The binder covers a helix and the neighbouring strand of its target, a copper insertion chaperone and transporter component from Actinomycetota. This surface mixes small hydrophobic side chains with acidic ones. All structures and binding changes here are computed, and none has been checked by experiment.

Target sequence: MSTLDFTVSGMTCQHCVASVTEEVTELPGVSEVDVDLATGRLHVVGEVTAEQVQAAVAEAGSYTAQPA

Starting nanobody: EVQVVESGGGLVQPGGSLRLSCAASGFPSTWTILDIGWYRQAPGNQHERVAIIEEDGSTDYPDSVKGRFTISRDNAKNTGYLQMNSLKSEDTAVYYCATFFRVSADRFRMYWGQGTQVTVSS

Co-folded model of the target and the binder:
């Protein structure tokens, strides 16, 4: 079980957050996804790697996750 | 604590129908349910989204289920529904509900249920 934190560039609205959250939650092993839109922070709990989360964020759109 | 619980799965023959329910509970009254989504996973496959309904009632479906599945929600009961008609053997999967919450002005969380089995077999 890993706890990972990221700063996500490009999230500007609720629909952006919904898209990012959906793609990350679909990763096998994710237990919890928490997003703070004001800061761009993404908190992920699960059996996942930073690379998997970064790829999922990129699949959601024009967003980029950097480890925080 | 926060729970998302699916129900309504079962065994049906091809051409049959099932109605799934997704009940969300255990969250503070200050949270808002924004989206309710249904996903499915057959053994050996990745998750596939089969329906989503937004707070304003807007819905979306992939072509694989469009015209056969209908998502709805009852905001007073914090419950989402998936009506599945004209079921095919390829619809056999565990169906999961994910509920997307606004926790505060800029904070969001998603919770995923444990799933309910749907089996379509002659």
């Amino acid at each position: 079980m890993s706890t990972l934190d990221f700063t996500v560039s490009g999230m500007t609205c609720q629909h952006c957050v919904a898209s990012v959250t959906e793609e990350v939650t679909e990763l096998p092993g994710v237990s919890e996804v928490d997003v703070d839109l004001a800061t761009g922070r993404l908190h992920v709990v699960g059996e996942v790697t930073a690379e998997q989360v970064q790829a999922a964020v990129a699949e959601a759109g024009s967003y980029t996750a950097q480890p925080a | 604590e926060v729970q998302v619980v699916e129900s309504g799965g079962g065994l049906v023959q091809p051409g049959g129908s099932l109605r799934l329910s997704c009940a969300a509970s255990g969250f503070p009254s200050t949270w808002t349910i924004l989206d309710i989504g249904w996903y499915r996973q057959a053994p050996g496959n990745q998750h596939e989204r089969v329906a989503i309904i937004e707070e304003d009632g807007s819905t979306d479906y992939p072509d694989s289920v469009k015209g056969r599945f209908t998502i709805s929600r009852d905001n007073a009961k914090n419950t989402g529904y998936l009506q599945m008609n004209s079921l095919k053997s390829e619809d056999t999967a565990v169906y999961y509900c994910a509920t997307f919450f606004r926790v505060s002005a800029d904070r969001f969380r998603m919770y995923w249920g444990q799933g309910t089995q749907v089996t379509v077999s002659s």

Numbering runs sequentially along each chain, without an antibody scheme. Target residues are always called such; all others are the binder's.

In the starting design, the first baseline, CDR3 residues Asp106, Phe108 and Met110 form backbone hydrogen bonds with target Leu37, Val35 and Val33. Phe100 rests on the helix, and framework residues Tyr39 and Arg49 meet target Glu22.

## Variant 1: positions 32 and 108

With valine in place of Thr32 and tyrosine in place of Phe108, the nanobody is predicted to bind about the same. Position 32 in CDR1 makes no lasting contact either way. Tyr108 lies against target Gln14, Val17 and Leu37 as phenylalanine does, and its hydroxyl adds no bond here. Neither change is kept.

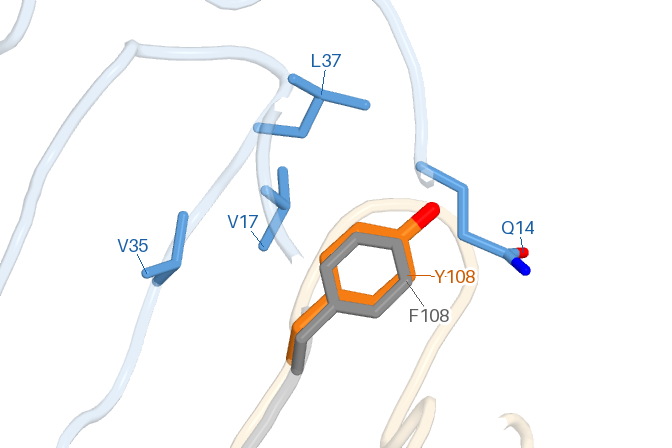
Tyrosine (orange) in place of Phe108 (gray), with target Gln14, Val17, Val35 and Leu37 (blue). The close-ups each come from a single predicted structure, whose polar contacts are dashed; the description keeps to bonds found in a majority of the models.

## Variant 2: positions 34, 35, 107 and 109

On this prediction, tyrosine in place of Leu34, glycine in place of Asp35, lysine in place of Arg107 and isoleucine in place of Arg109 would leave binding much as it is. Lys107 preserves a salt bridge to target Asp34, while uncharged Ile109 only touches it. Tyr34 meets target Ala18 instead of Gln14, and Arg102 loses its hydrogen bond. The contacts do not explain why these losses cost so little. The baseline stays.

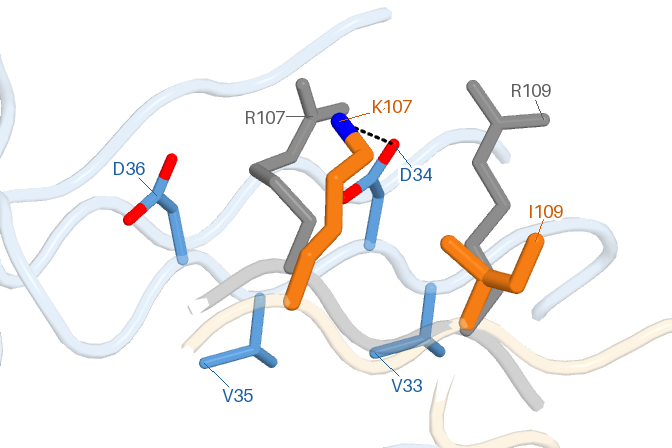
Isoleucine in place of Arg109 and lysine in place of Arg107, along target Val33 to Asp36.

## Variant 3: positions 54 and 101

What arginine in place of Glu54 and valine in place of Phe101 do to predicted binding is improve it greatly. In CDR2, Glu54 only grazes target His15, whereas Arg54 forms a salt bridge with target Glu22, against which Ile52 now also settles. Position 101 stays out of contact. A positive charge facing the acidic helix is the likelier cause, though the changes are not separated. Both enter the baseline.

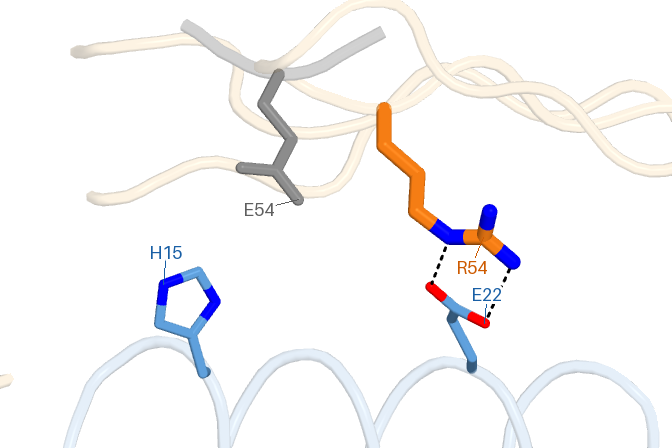
Arginine in place of Glu54, with target His15 and Glu22.

## Variant 4: positions 31 and 108

By the model's reckoning, serine in place of Trp31 and tyrosine in place of Phe108 give a stronger binder than the baseline. Neither residue at 31 holds the target. Tyr108 retains the ring's packing and this time hydrogen-bonds to target Gln14. That bond may help, but variant 1 gains nothing with the same tyrosine, so its setting seems to matter. Both changes are kept.

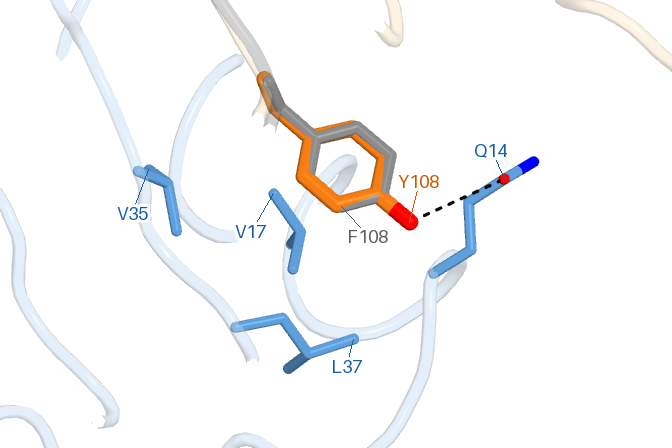
Tyrosine in place of Phe108, with target Gln14, Val17, Val35 and Leu37.

## Variant 5: positions 34 and 108

With alanine in place of Leu34 and phenylalanine in place of Tyr108, the nanobody is predicted to bind worse. Short Ala34 no longer reaches target Gln14. Phe108 keeps its backbone bond and touches target Val17, but lets go of target Gln14 and Leu37. Glu55 also loses a hydrogen bond to that glutamine, suggesting that this end of the helix is poorly held. The baseline stays.

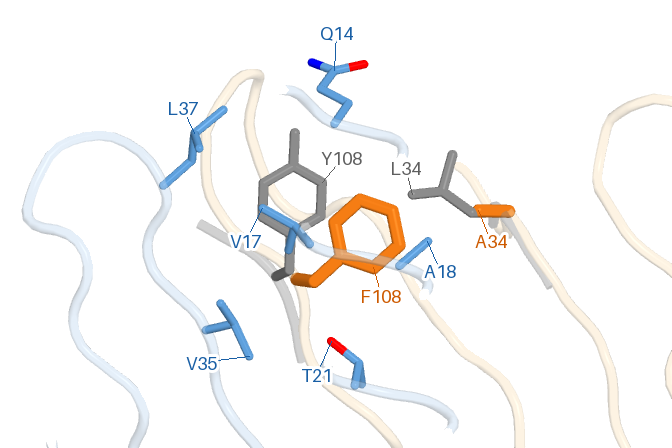
Phenylalanine in place of Tyr108 and alanine in place of Leu34, near target Gln14, Val17 and Leu37.

## Variant 6: position 110

On this prediction, threonine in place of Met110 would make binding far weaker. Methionine's long, flexible side chain spans target Thr21, Thr25 and Val33, linking helix and strand. The variant cannot be placed reliably on the target, so its contacts are unknown. In this baseline, the shorter threonine may leave a gap that nothing makes up for. The change is dropped.

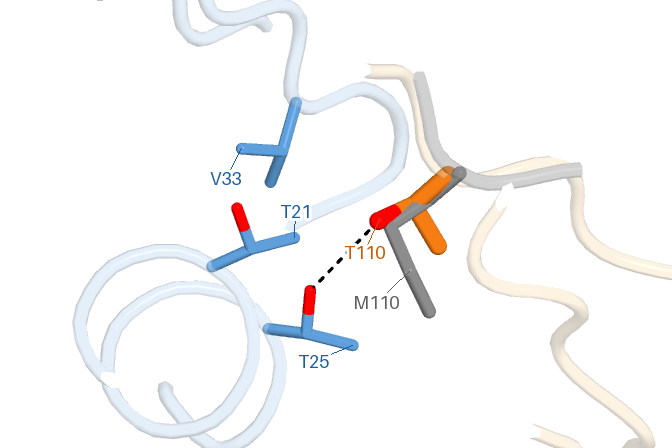
Threonine in place of Met110, with target Thr21, Thr25 and Val33.

## Variant 7: positions 28, 54, 102 and 108

The computed effect of serine in place of Pro28, aspartate in place of Arg54, glutamate in place of Arg102 and phenylalanine in place of Tyr108 is to reduce binding sharply. Position 54 loses its salt bridge, and 102 and 108 lose hydrogen bonds to target Gln14; 28 remains off the interface. Turning arginines into acids near an acidic surface plausibly adds repulsion. Nothing is kept.

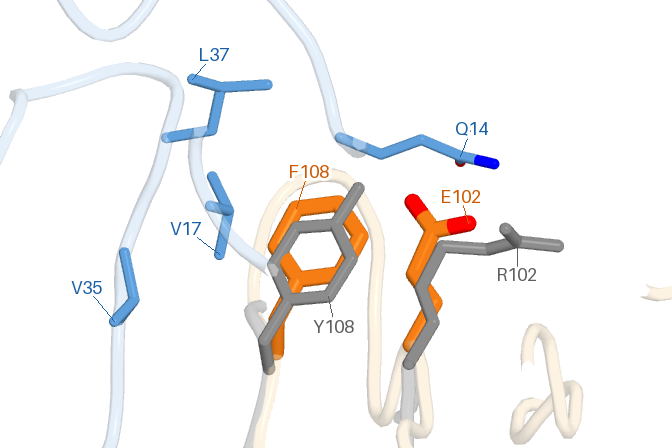
Phenylalanine in place of Tyr108 and glutamate in place of Arg102, with target Gln14, Val17 and Leu37.

## Variant 8: positions 34, 55, 100 and 108

By the model's reckoning, tyrosine in place of Leu34, glutamine in place of Glu55, valine in place of Phe100 and histidine in place of Tyr108 give a far weaker binder. Val100 touches target Thr21 but no longer Val17 or Ala18. His108 still bonds to target Gln14 but misses target Leu37, and Gln55 disengages. Thinner hydrophobic cover may outweigh Tyr34's added contact with target Ala18. The baseline stays.

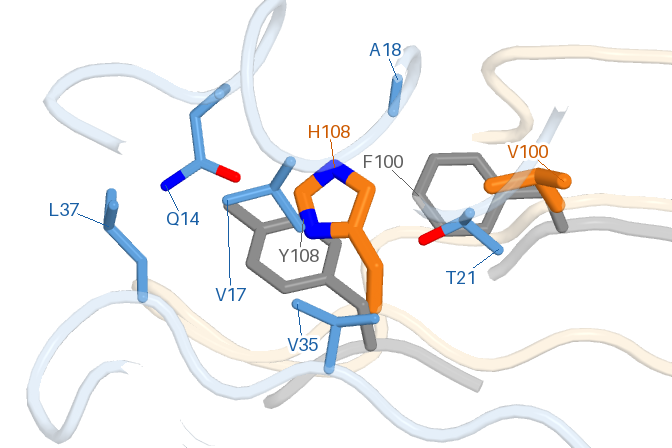
Histidine in place of Tyr108 and valine in place of Phe100, with target Gln14, Val17, Ala18 and Thr21.

## Variant 9: positions 54 and 102

With asparagine in place of Arg54 and aspartate in place of Arg102, the nanobody is expected to bind far worse. In the baseline, these arginines engage target Glu22 and Gln14 respectively. No trustworthy complex emerges for the variant, so blaming the lost positive charge is an inference. Both changes are dropped.

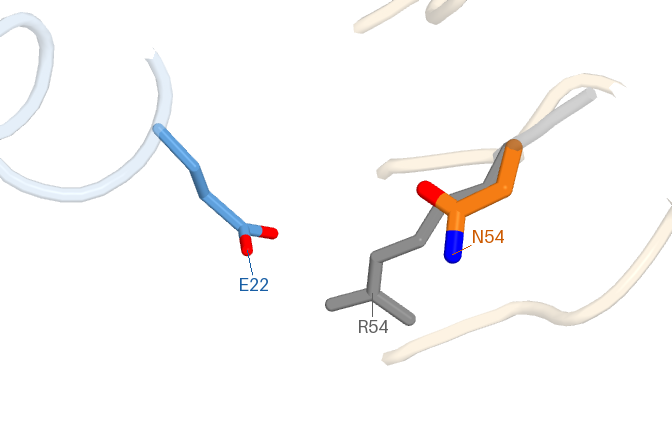
Asparagine in place of Arg54, laid onto the baseline's pose beside target Glu22.

## Variant 10: position 100

On this prediction, leucine in place of Phe100 would make binding stronger. Leucine keeps the contacts with target Ala18 and Thr21 and gives up target Val17, while Arg49 gains packing against target Glu22. As the only change, it earns the credit: perhaps it fits the helix more easily than a rigid ring while reaching further than valine. Leu100 joins the baseline.

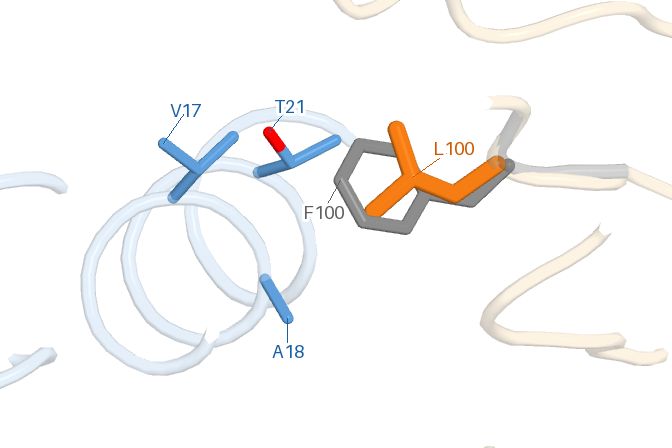
Leucine in place of Phe100, with target Val17, Ala18 and Thr21.

## Variant 11: positions 34, 36, 54 and 100

What proline in place of Leu34, methionine in place of Ile36, aspartate in place of Arg54 and phenylalanine in place of Leu100 do to modelled binding is reduce it greatly. Target Glu22 loses its salt bridges to positions 54 and 49, and target Gln14 loses contact with 34 and 55. Phe100 sits further along the helix, reaching target Thr25, and 36 stays uninvolved. The broken charge pairs probably contribute. The baseline stays.

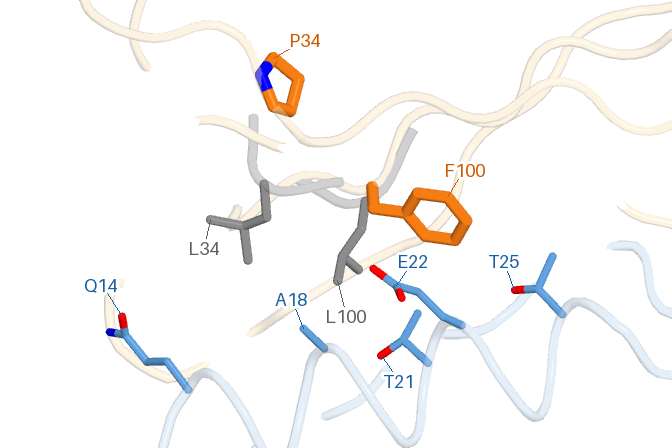
Phenylalanine in place of Leu100 and proline in place of Leu34, with target Gln14, Thr21, Glu22 and Thr25.

## Variant 12: positions 34 and 108

By the model's reckoning, proline in place of Leu34 and glutamine in place of Tyr108 make a much weaker binder. Both original residues lean on target Gln14, but the variant has no dependable bound arrangement. Proline may distort CDR1, and glutamine lacks a ring to cover target Val17 and Leu37. Neither is kept.

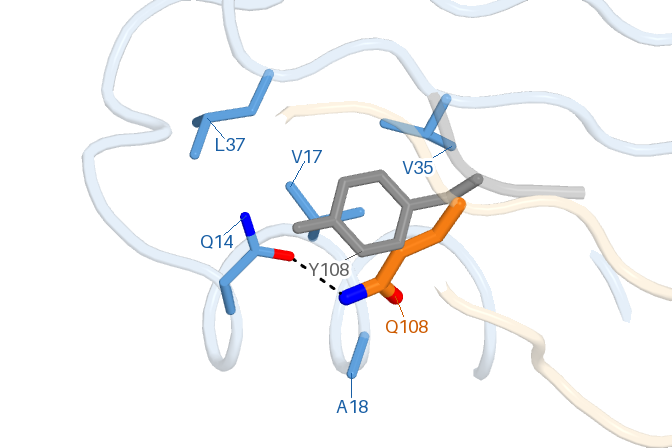
Glutamine in place of Tyr108, with target Gln14, Val17 and Leu37.

## Variant 13: positions 100 and 106 to 108

With tyrosine in place of Leu100, alanine in place of Asp106, lysine in place of Arg107 and methionine in place of Tyr108, predicted binding is far worse. The original residues hold both the helix and the stretch from target Asp34 to Ala38. The variant's placement is too uncertain to show which substitution matters. The baseline stays.

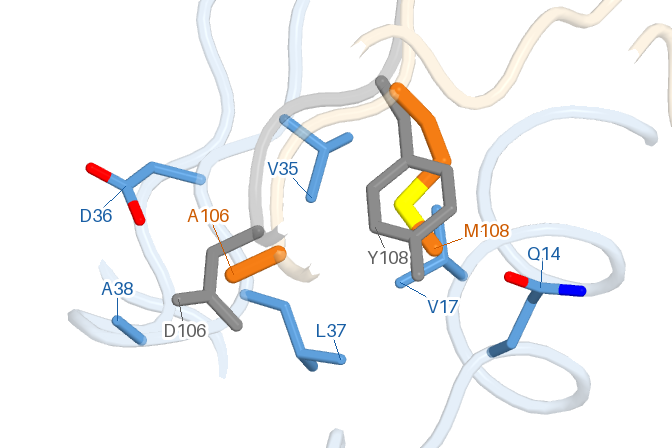
Methionine in place of Tyr108 and alanine in place of Asp106, laid onto the baseline's pose near target Gln14, Val17, Leu37 and Ala38.

## Variant 14: positions 54 and 55

On this prediction, leucine in place of Arg54 and alanine in place of Glu55 would make binding much weaker. Nonpolar side chains can supply neither the salt bridge to target Glu22 nor the hydrogen bond to target Gln14. That is a likely reason, although no convincing complex is available to confirm it. Both changes are dropped.

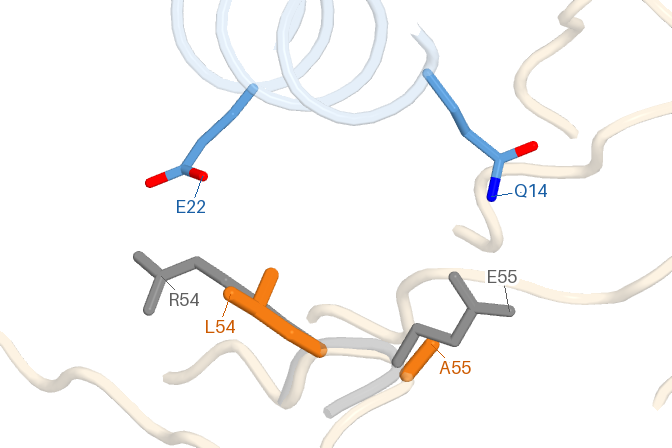
Leucine in place of Arg54 and alanine in place of Glu55, laid onto the baseline's pose with target Gln14 and Glu22.

## Variant 15: positions 28, 54, 101 and 108

The computed effect of threonine in place of Pro28, aspartate in place of Arg54, phenylalanine in place of Val101 and phenylalanine in place of Tyr108 is a large drop in binding. Positions 28 and 101 remain clear of the target, and the ring at 108 keeps its packing. Suspicion therefore falls on the lost polar links, from 54 to target Glu22 and from 108 to target Gln14. Nothing is kept.

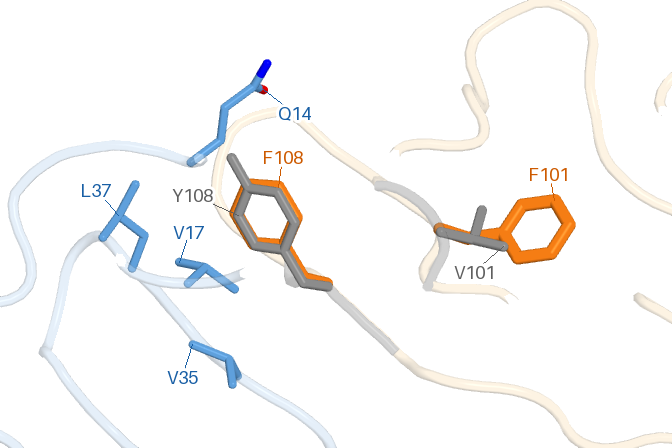
Phenylalanine in place of both Tyr108 and Val101, with target Gln14, Val17 and Leu37.

## Variant 16: positions 34 and 55

By the model's reckoning, threonine in place of Leu34 and aspartate in place of Glu55 give a far weaker binder. Thr34 still touches target Gln14 and Asp55 still hydrogen-bonds to it, but Tyr108 loses its own bond there. The shorter side chains may reposition the glutamine, though the contacts hardly explain so large a drop. The baseline stays.

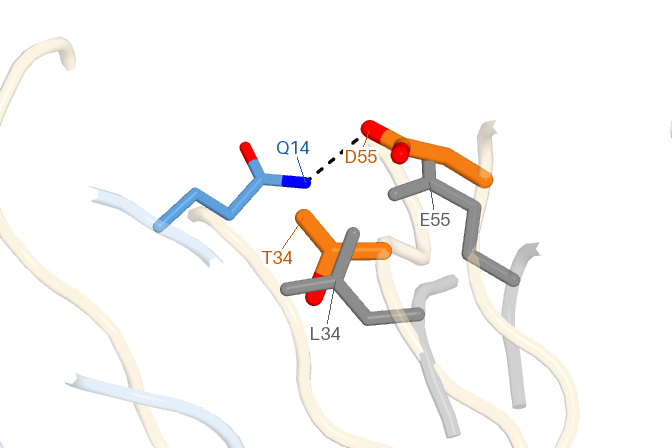
Aspartate in place of Glu55 and threonine in place of Leu34, with target Gln14.

## Variant 17: positions 28, 55, 105 and 110

With alanine in place of Pro28, aspartate in place of Glu55, glutamate in place of Ala105 and threonine in place of Met110, the nanobody is predicted to bind better. Thr110 gives up packing against target Thr21 and Thr25, but keeps the backbone pairing with target Val33 and adds a side-chain hydrogen bond to that backbone. Arg49 gains a bond to the backbone of target Glu22. Asp55 only brushes target Gln14, and 28 and 105 make no lasting contact.

Thr110 fares badly in variant 6, and Asp55 is part of the loss in variant 16, so the gain apparently depends on the surrounding sequence. All four changes are kept.

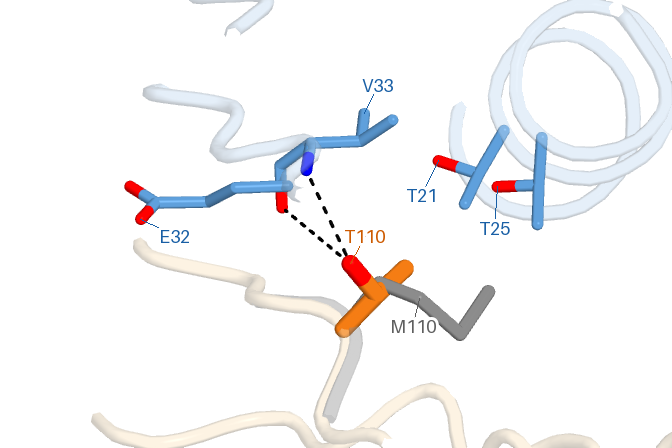
Threonine in place of Met110, with target Thr21, Thr25, Glu32 and Val33.

## What the predictions favor

Variant 17 is the best design overall, with far stronger predicted binding than the start. It carries Ala28, Ser31, Arg54, Asp55, Leu100, Val101, Glu105, Tyr108 and Thr110.

Final sequence: EVQVVESGGGLVQPGGSLRLSCAASGFASTSTILDIGWYRQAPGNQHERVAIIRDDGSTDYPDSVKGRFTISRDNAKNTGYLQMNSLKSEDTAVYYCATLVRVSEDRYRTYWGQGTQVTVSS

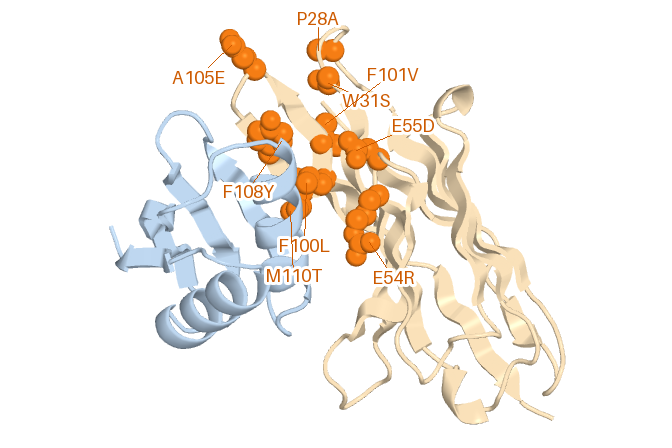
The final complex, with the target pale blue, the binder pale orange and side chains that differ from the start as orange spheres.

The predictions favor a CDR3 whose backbone pairs with the target at binder positions 106, 108 and 110. They prefer tyrosine at 108, covering target Val17 and Leu37 while bonding to target Gln14, and a medium-sized hydrophobic residue, leucine, at 100 over target Ala18 and Thr21. No variant replacing Leu34, beside target Gln14, comes out ahead. Position 110 can use methionine's packing or, in a suitable setting, threonine's hydrogen bond.

They also favor positive charge facing the target's acids: Arg54 and Arg49 at target Glu22 and, apparently less strictly, Arg107 and Arg109 at target Asp34. Although the evidence comes from combined changes, they argue against an acidic or neutral residue at 54, an acid at 102, proline at 34 and a nonaromatic side chain at 108.